# Changing a helical minibinder against desulfoferrodoxin

A loop histidine sits in the middle of this site on desulfoferrodoxin from Eubacteriales, offering both a ring to pack against and nitrogens for hydrogen bonding. Around it lie leucines, a lysine and aspartates.

Target sequence: MLFYRCSRCGNFITFLTEKTAVTPVCCGETMTELTANTTDAAQEKHVPVLERSGNTVTVRVGSAAHPMLDAHYIRFIILETNKGYQKRDLKPNEAPCAVFALAEGEEPTAAYEYCNLHGLWRAEL

Starting binder, 74 residues: PSWIESIRAQLEIVEEELEEEEEILDRLERELERARGAGNEEEVEEVERRIEHQERIIEILQRFYWELQALLAA

Predicted complex (target, then binder):
Amino acid sequence: MLFYRCSRCGNFITFLTEKTAVTPVCCGETMTELTANTTDAAQEKHVPVLERSGNTVTVRVGSAAHPMLDAHYIRFIILETNKGYQKRDLKPNEAPCAVFALAEGEEPTAAYEYCNLHGLWRAEL
Amino acid sequence: PSWIESIRAQLEIVEEELEEEEEILDRLERELERARGAGNEEEVEEVERRIEHQERIIEILQRFYWELQALLAA
Repeated sequence: MLFYRCSRCGNFITFLTEKTAVTPVCCGETMTELTANTTDAAQEKHVPVLERSGNTVTVRVGSAAHPMLDAHYIRFIILETNKGYQKRDLKPNEAPCAVFALAEGEEPTAAYEYCNLHGLWRAEL
Repeated sequence: PSWIESIRAQLEIVEEELEEEEEILDRLERELERARGAGNEEEVEEVERRIEHQERIIEILQRFYWELQALLAA
């Protein structure tokens, strides 16, 4: 998946279909691509950890639990599968994890999480 | 009351986070000195951007810490 942000207003986008050669403009500027796993933060608090039990996948952020404060929290977790993706929004004071149900034939492949201070992080299954 | 306990718990978390973020900043400052010593202008510019971002993170957390302390002092 591809993720872009506006540095001015904070609009956050992904593409429902394949991106074209044109990068969107927001607030008069070309939006900035977020590259996963490239910021200067602790990997053990940010790289998602996936655990499967039957038809359930639990994604935790990370192997050491990430803070969920008003000023510093995980905004969402995405589970990628062979069928698409599922997204769970998170709020401050919630646990830094999400639980996903798999449909028949749906196999998990990766997870993303976005930290409001430390950016986008990804792990493959 | 549970409200005060919640704020004190948050203060402890933020203190630990600030220590970790300051360690990252210290590491970046050493990377900057190394890049400057090597004359690598591209690396200098990249590390300067990362430092600027790290300083903003620390400022956000410091402001949040102050706001929490102000609630306890009221």

All structures and outcomes here are computational predictions, and none has been tested experimentally.

The binder meets that histidine, target H72, and its surroundings with two helices. Of the binder positions discussed, 3 to 28 lie on helix 1 and 46 to 64 on helix 2. Residues belong to the binder unless labelled as target. Each design is made from, and compared with, the parent sequence, meaning the best so far.

## 1. V14Y, E20Y, F64Y

V14 grazes target L69, E20 forms a salt bridge with target K45, and F64 covers target L69, D70 and A71. With tyrosine at all three, predicted affinity is lower. Y14 reaches target L69 and A71, Y64 leaves that leucine, and Y20 hydrogen bonds to the backbone of target A42. These gains may not repay the lost packing and E20's charge.

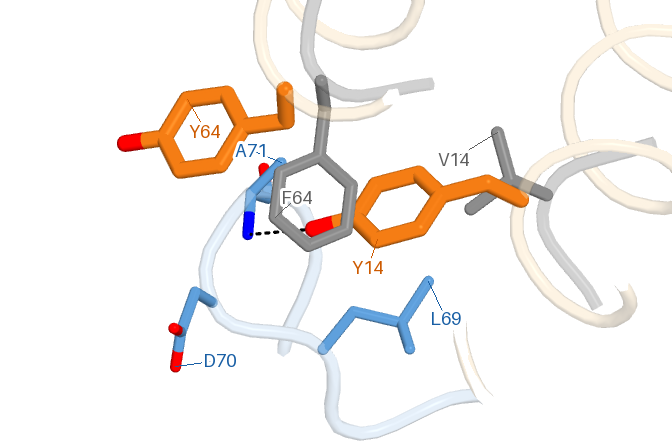
F64Y and V14Y, with old side chains gray, new ones orange, and target L69, D70 and A71 blue. Throughout, dashed lines are the polar contacts of just the one model drawn; the discussion ignores those that don't recur across predictions.

## 2. Q10N, E17L, E20M

Q10 rests on target L69, E17 lies against target P67 and hydrogen bonds to target H72, and E20 pairs with target K45. Predicted affinity is much lower. L17 keeps the packing but cannot hydrogen bond, N10 and M20 hardly reach their partners, and I13 slips off target L69. Losing polar anchors and packing together probably explains the drop.

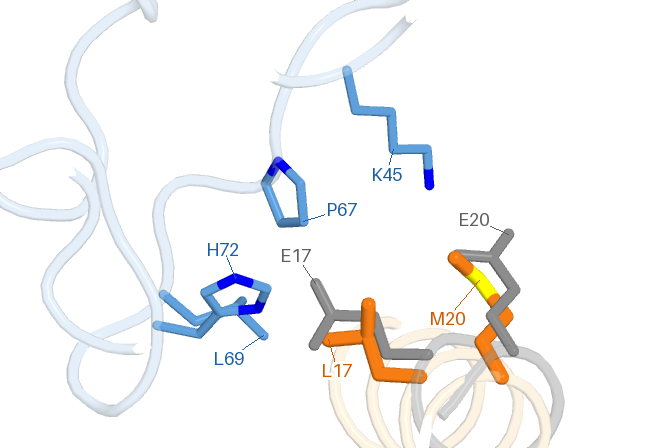
E17L and E20M beside target K45, P67, L69 and H72.

## 3. I24R, L61M, F64L

I24 touches target D40, L61 target L117, and F64 the target's L69 loop. These changes give a far lower predicted affinity, and the binder has no reliable placement. Losing the aromatic ring at 64 may contribute.

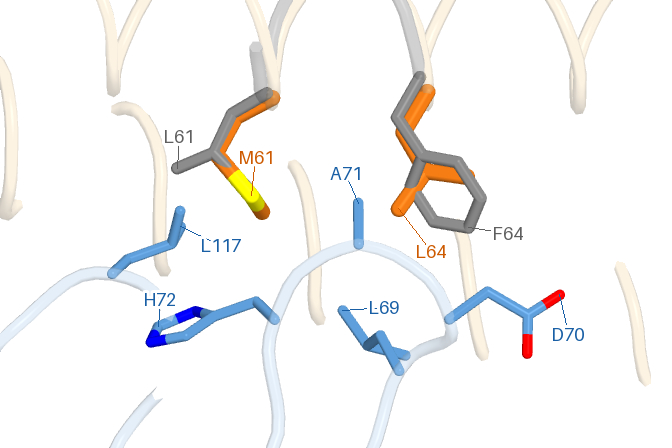
F64L and L61M with target L69, D70, A71, H72 and L117.

## 4. I13T, E17F, E21S, L28N

Along helix 1, I13 and L28 contact target L69 and D40, while E17 and E21 hydrogen bond to target H72 and H118. Predicted affinity falls sharply. The new contacts are uncertain, but phenylalanine cannot replace the bond to target H72, and serine may be too short to reach target H118.

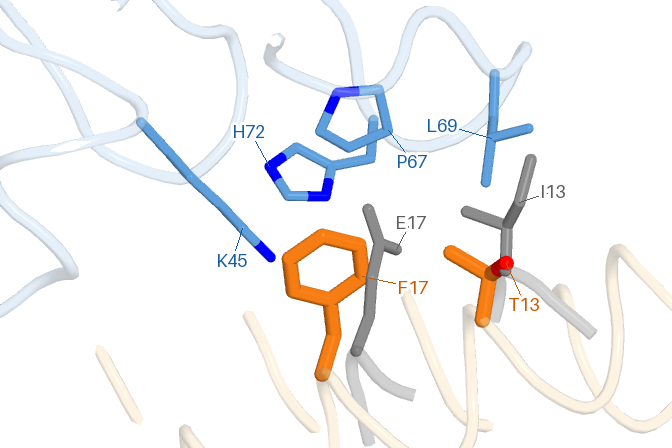
E17F and I13T near target K45, P67, L69 and H72.

## 5. E17M, E21Q, F64L

The glutamates engage target H72 and H118, and F64 lies over the target's L69 loop. The design comes out much lower in predicted affinity, without a dependable binding geometry. It plausibly suffers from altering both histidine partners while removing the ring.

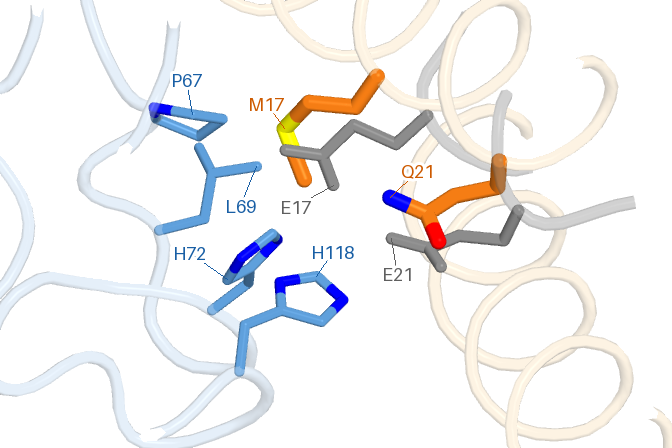
E17M and E21Q facing target P67, L69, H72 and H118.

## 6. E17D, L28V, R50M

E17 contacts target P67 and H72, while L28 and R50 meet target D40 through packing and a salt bridge, respectively. Predicted affinity is lower. D17 keeps the hydrogen bond but loses its packing, V28 only brushes target D40, and M50 disengages. R27 picks up a salt bridge to target D40, apparently too little compensation.

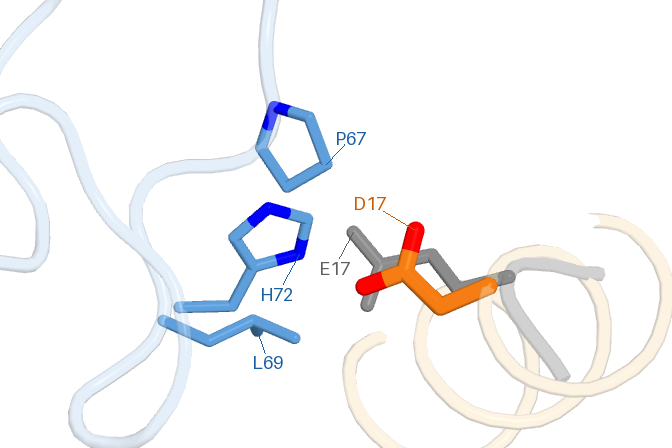
E17D with target P67, L69 and H72.

## 7. E17T, R50M, I57T, F64M

The original residues contact, in order, target H72, D40, L117 and the L69 loop. A large loss in predicted affinity follows. No trustworthy arrangement emerges, perhaps because so much of the interface is disturbed at once.

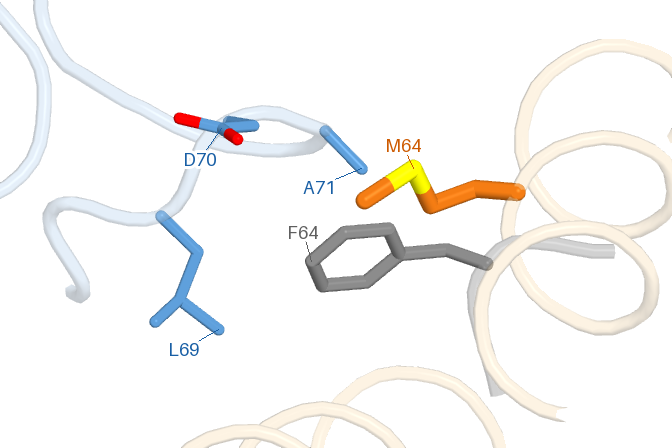
F64M against target L69, D70 and A71.

## 8. E17Y, R27K, R50Q, I60V

E17 bonds to target H72, R27 has no stable partner, R50 pairs with target D40, and I60 touches target L117. Predicted affinity ends up far lower, and the binder's position is unresolved. Bulk at 17 and the missing charge at 50 are possible causes.

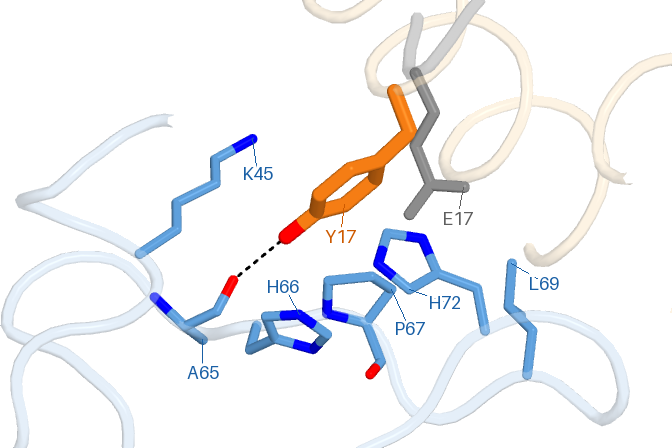
E17Y among target K45, A65, H66, P67, L69 and H72.

## 9. E17Y, E20D, L61K

E17 and E20 engage target H72 and K45, and L61 sits against target L117. This combination has much lower predicted affinity. Its contacts cannot be read reliably, though lysine seems a poor neighbour for a leucine, and tyrosine may crowd the histidine.

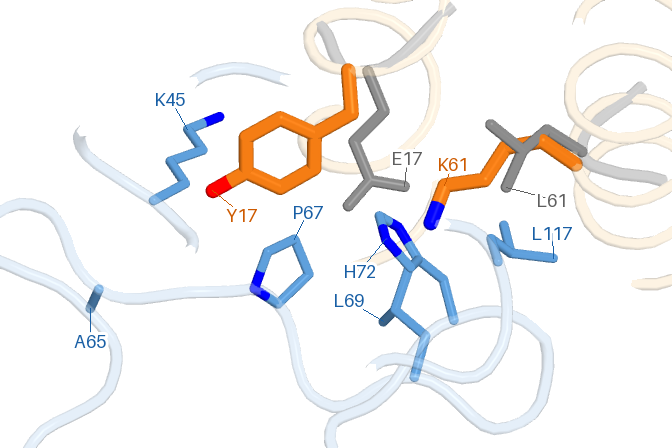
E17Y and L61K laid onto the parent's pose, with target K45, A65, P67, L69, H72 and L117.

## 10. E17R, E20R, L28V, H53S

E17, E20 and L28 meet target H72, K45 and D40, respectively, while H53 skims target L117. Predicted affinity drops steeply, with no well-defined complex. Turning both acids into arginines probably repels target K45.

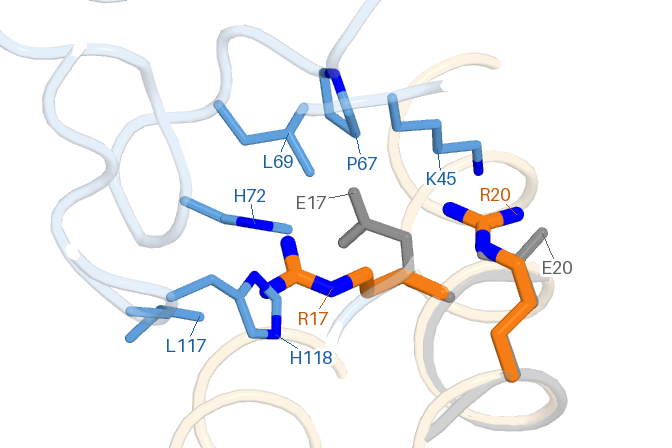
E17R and E20R laid onto the parent's pose, with target K45, P67, L69, H72, L117 and H118.

## 11. E20D, I24V, I60Y, L61Q

E20 pairs with target K45, I24 touches target D40, and I60 and L61 flank target L117. The result is lower predicted affinity. Every replacement keeps its partner, and Y60 also reaches target A71, so the contacts do not explain the loss.

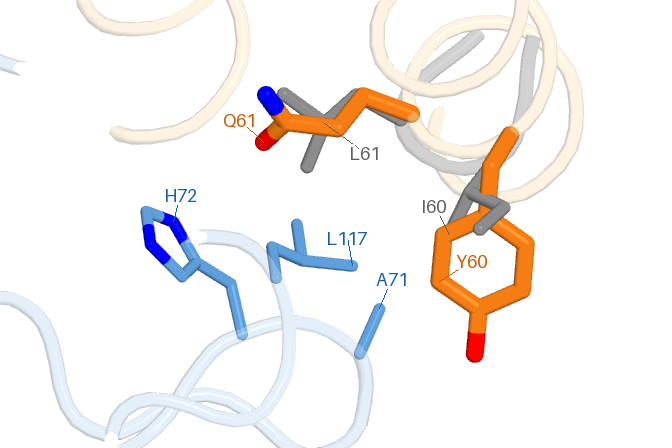
I60Y and L61Q beside target A71, H72 and L117.

## 12. W3R, E46N, Q54T

None of W3, E46 and Q54 touches the target consistently. Predicted affinity is higher, and this design becomes the parent sequence. The replacements make no steady contact either, leaving the gain unexplained. An indirect effect through the helices or the binder's less negative charge is conceivable.

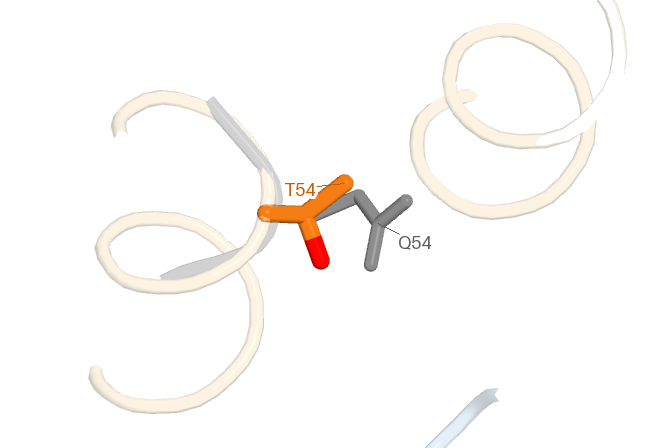
Q54T, with no target residue close enough to draw.

## 13. Q10K, V14N, E17S, F64Y

Q10 leans on target L69 and V14 grazes it. E17 contacts target P67 and H72, and F64 covers the target's L69 loop. Predicted affinity rises, and all four changes are carried forward.

K10, N14 and Y64 preserve their predecessors' contacts. S17 gives up packing but still hydrogen bonds to target H72, and E16 gains a salt bridge to target K45. Adding that pairing while keeping the histidine bond may be the benefit, although no single change can be credited.

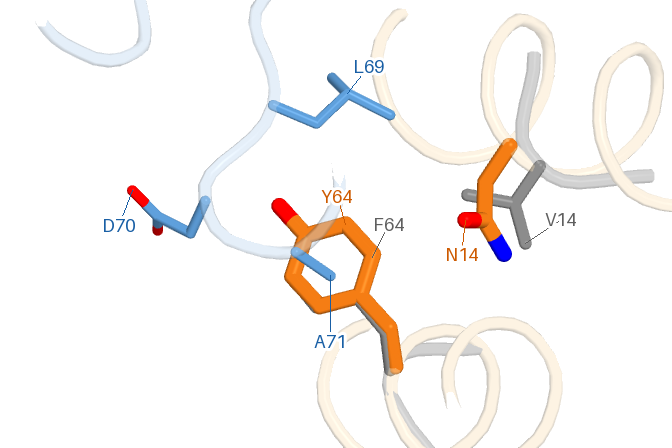
F64Y and V14N with target L69, D70 and A71.

## 14. L11I, E20D, H53N

In the new parent sequence, L11 has no steady target contact, E20 packs and pairs with target K45, and H53 hydrogen bonds to the backbone of target L117. Predicted affinity is essentially unchanged, so the parent stays. D20 retains the salt bridge, I11 and N53 are unengaged, and E16 loses its pairing. New packing of L61 against target H72 may offset the losses.

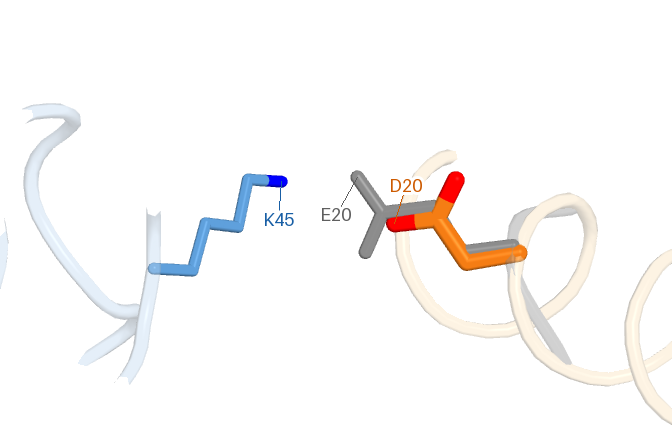
E20D next to target K45.

## 15. S17E, I60A, Y64F

S17 bonds to target H72, I60 touches target L117, and Y64 covers the target's L69 loop. Restoring E17 and F64 while trimming I60 lowers predicted affinity. F64 keeps the loop contacts. E17 packs against target P67 and H72 without the hydrogen bond and pairs with target K45, which E16 releases. A60 loses target L117, a plausible cost that cannot be separated from the reversions.

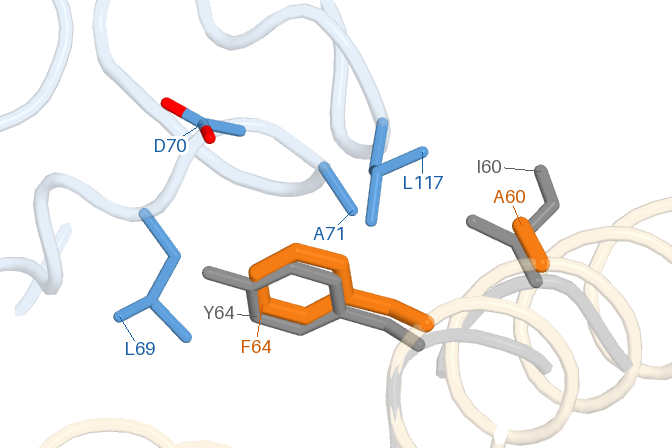
Y64F and I60A with target L69, D70, A71 and L117.

## 16. I13W, R50Q, L61Y, Y64N

I13 lies against target P67 and L69, R50 pairs with target D40, L61 meets target L117, and Y64 spans the target's L69 loop. Predicted affinity is far below the parent's, and placement is uncertain. Crowding at 13 and 61 could compound the loss of a charge and a ring.

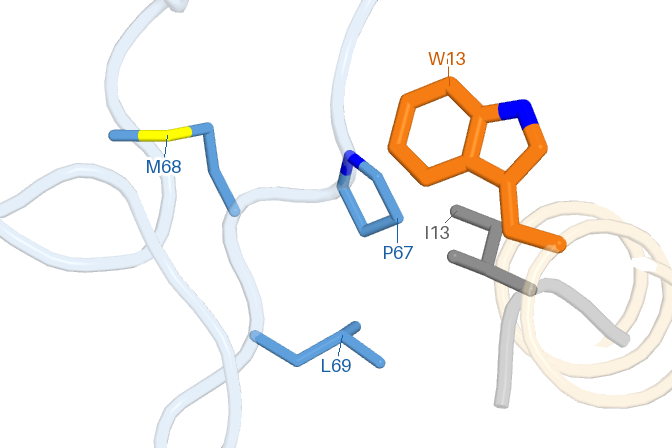
I13W near target P67, M68 and L69.

## 17. E20D, E21K, I24R, L28K

E20 pairs with target K45, E21 bonds to target H118, and I24 and L28 rest against target D40. Much lower predicted affinity results, with no convincing docked structure. Since E20D is tolerated in design 14, suspicion falls on the new basic residues, which may disrupt the histidine bond and nearby packing.

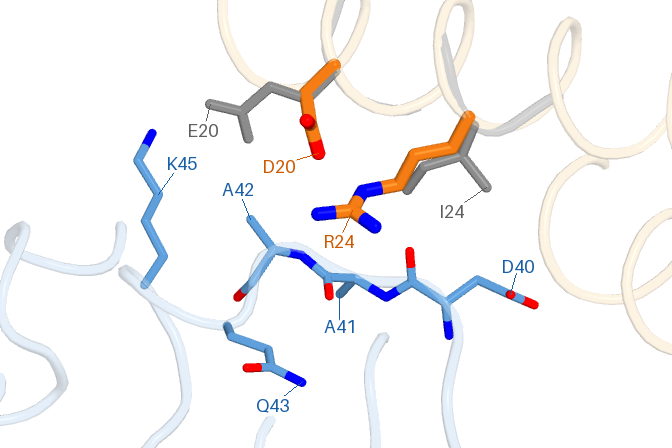
I24R and E20D laid onto the parent's pose, with target D40, A41, A42, Q43 and K45.

## 18. I13A, I24A, H53M, Y64W

I13 contacts target P67 and L69, I24 target D40, H53 the backbone of target L117, and Y64 the target's L69 loop. Here predicted affinity is much lower. A13 loses target P67, A24 scarcely reaches target D40, M53 disengages, and W64 leaves target L69. Although L61 gains contact with target H72, the thinner interface probably accounts for the decline.

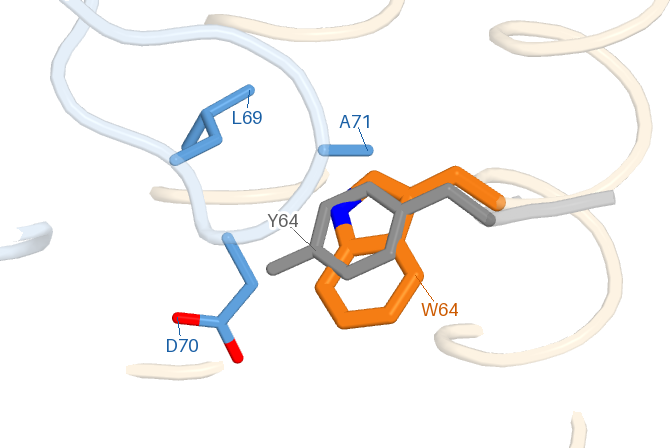
Y64W beside target L69, D70 and A71.

## What this target wants from a binder

Design 13 is the best overall, with far higher predicted affinity than the start and a confidently modelled interface. It carries W3R, Q10K, V14N, E17S, E46N, Q54T and F64Y.

Final sequence: PSRIESIRAKLEINEESLEEEEEILDRLERELERARGAGNEEEVENVERRIEHTERIIEILQRYYWELQALLAA

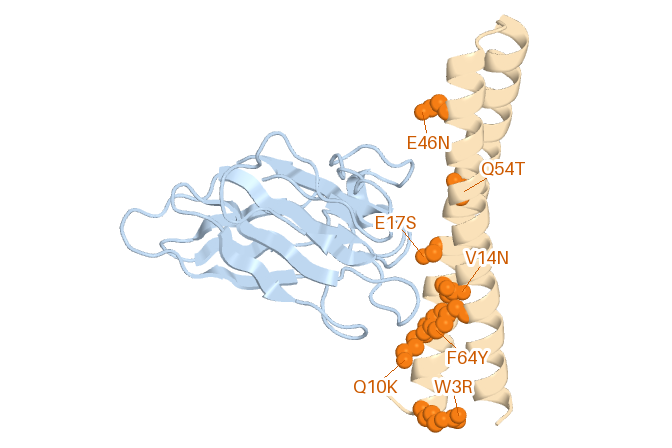
The final complex, with the target pale blue, the binder pale orange, and side chains that differ from the start as orange spheres.

Because changes always come in groups, preferences at single positions are inferences. The predictions favor hydrogen bonding partners for the target histidines: S17 for target H72 and E21 for target H118. Being small and polar at 17 is no guarantee, as the designs containing aspartate or threonine there lose ground. Acids at 16 and 20 suit target K45, with aspartate apparently acceptable at 20. Target D40 takes its salt bridges from R27 and R50 and its packing from I24 and L28.

Around the target leucines, the predictions favor aliphatic I57, I60 and L61 against target L117, and I13 with the long chain of K10 against target L69. Tyrosine or phenylalanine at 64 covers target L69, D70 and A71. The backbone hydrogen bond from H53 appears dispensable.

They disfavor designs with bulky or hydrophobic residues at 17, positive charges at 20, 21 or 24, a nonaromatic residue at 64, or smaller or more polar side chains in place of the aliphatic packing residues.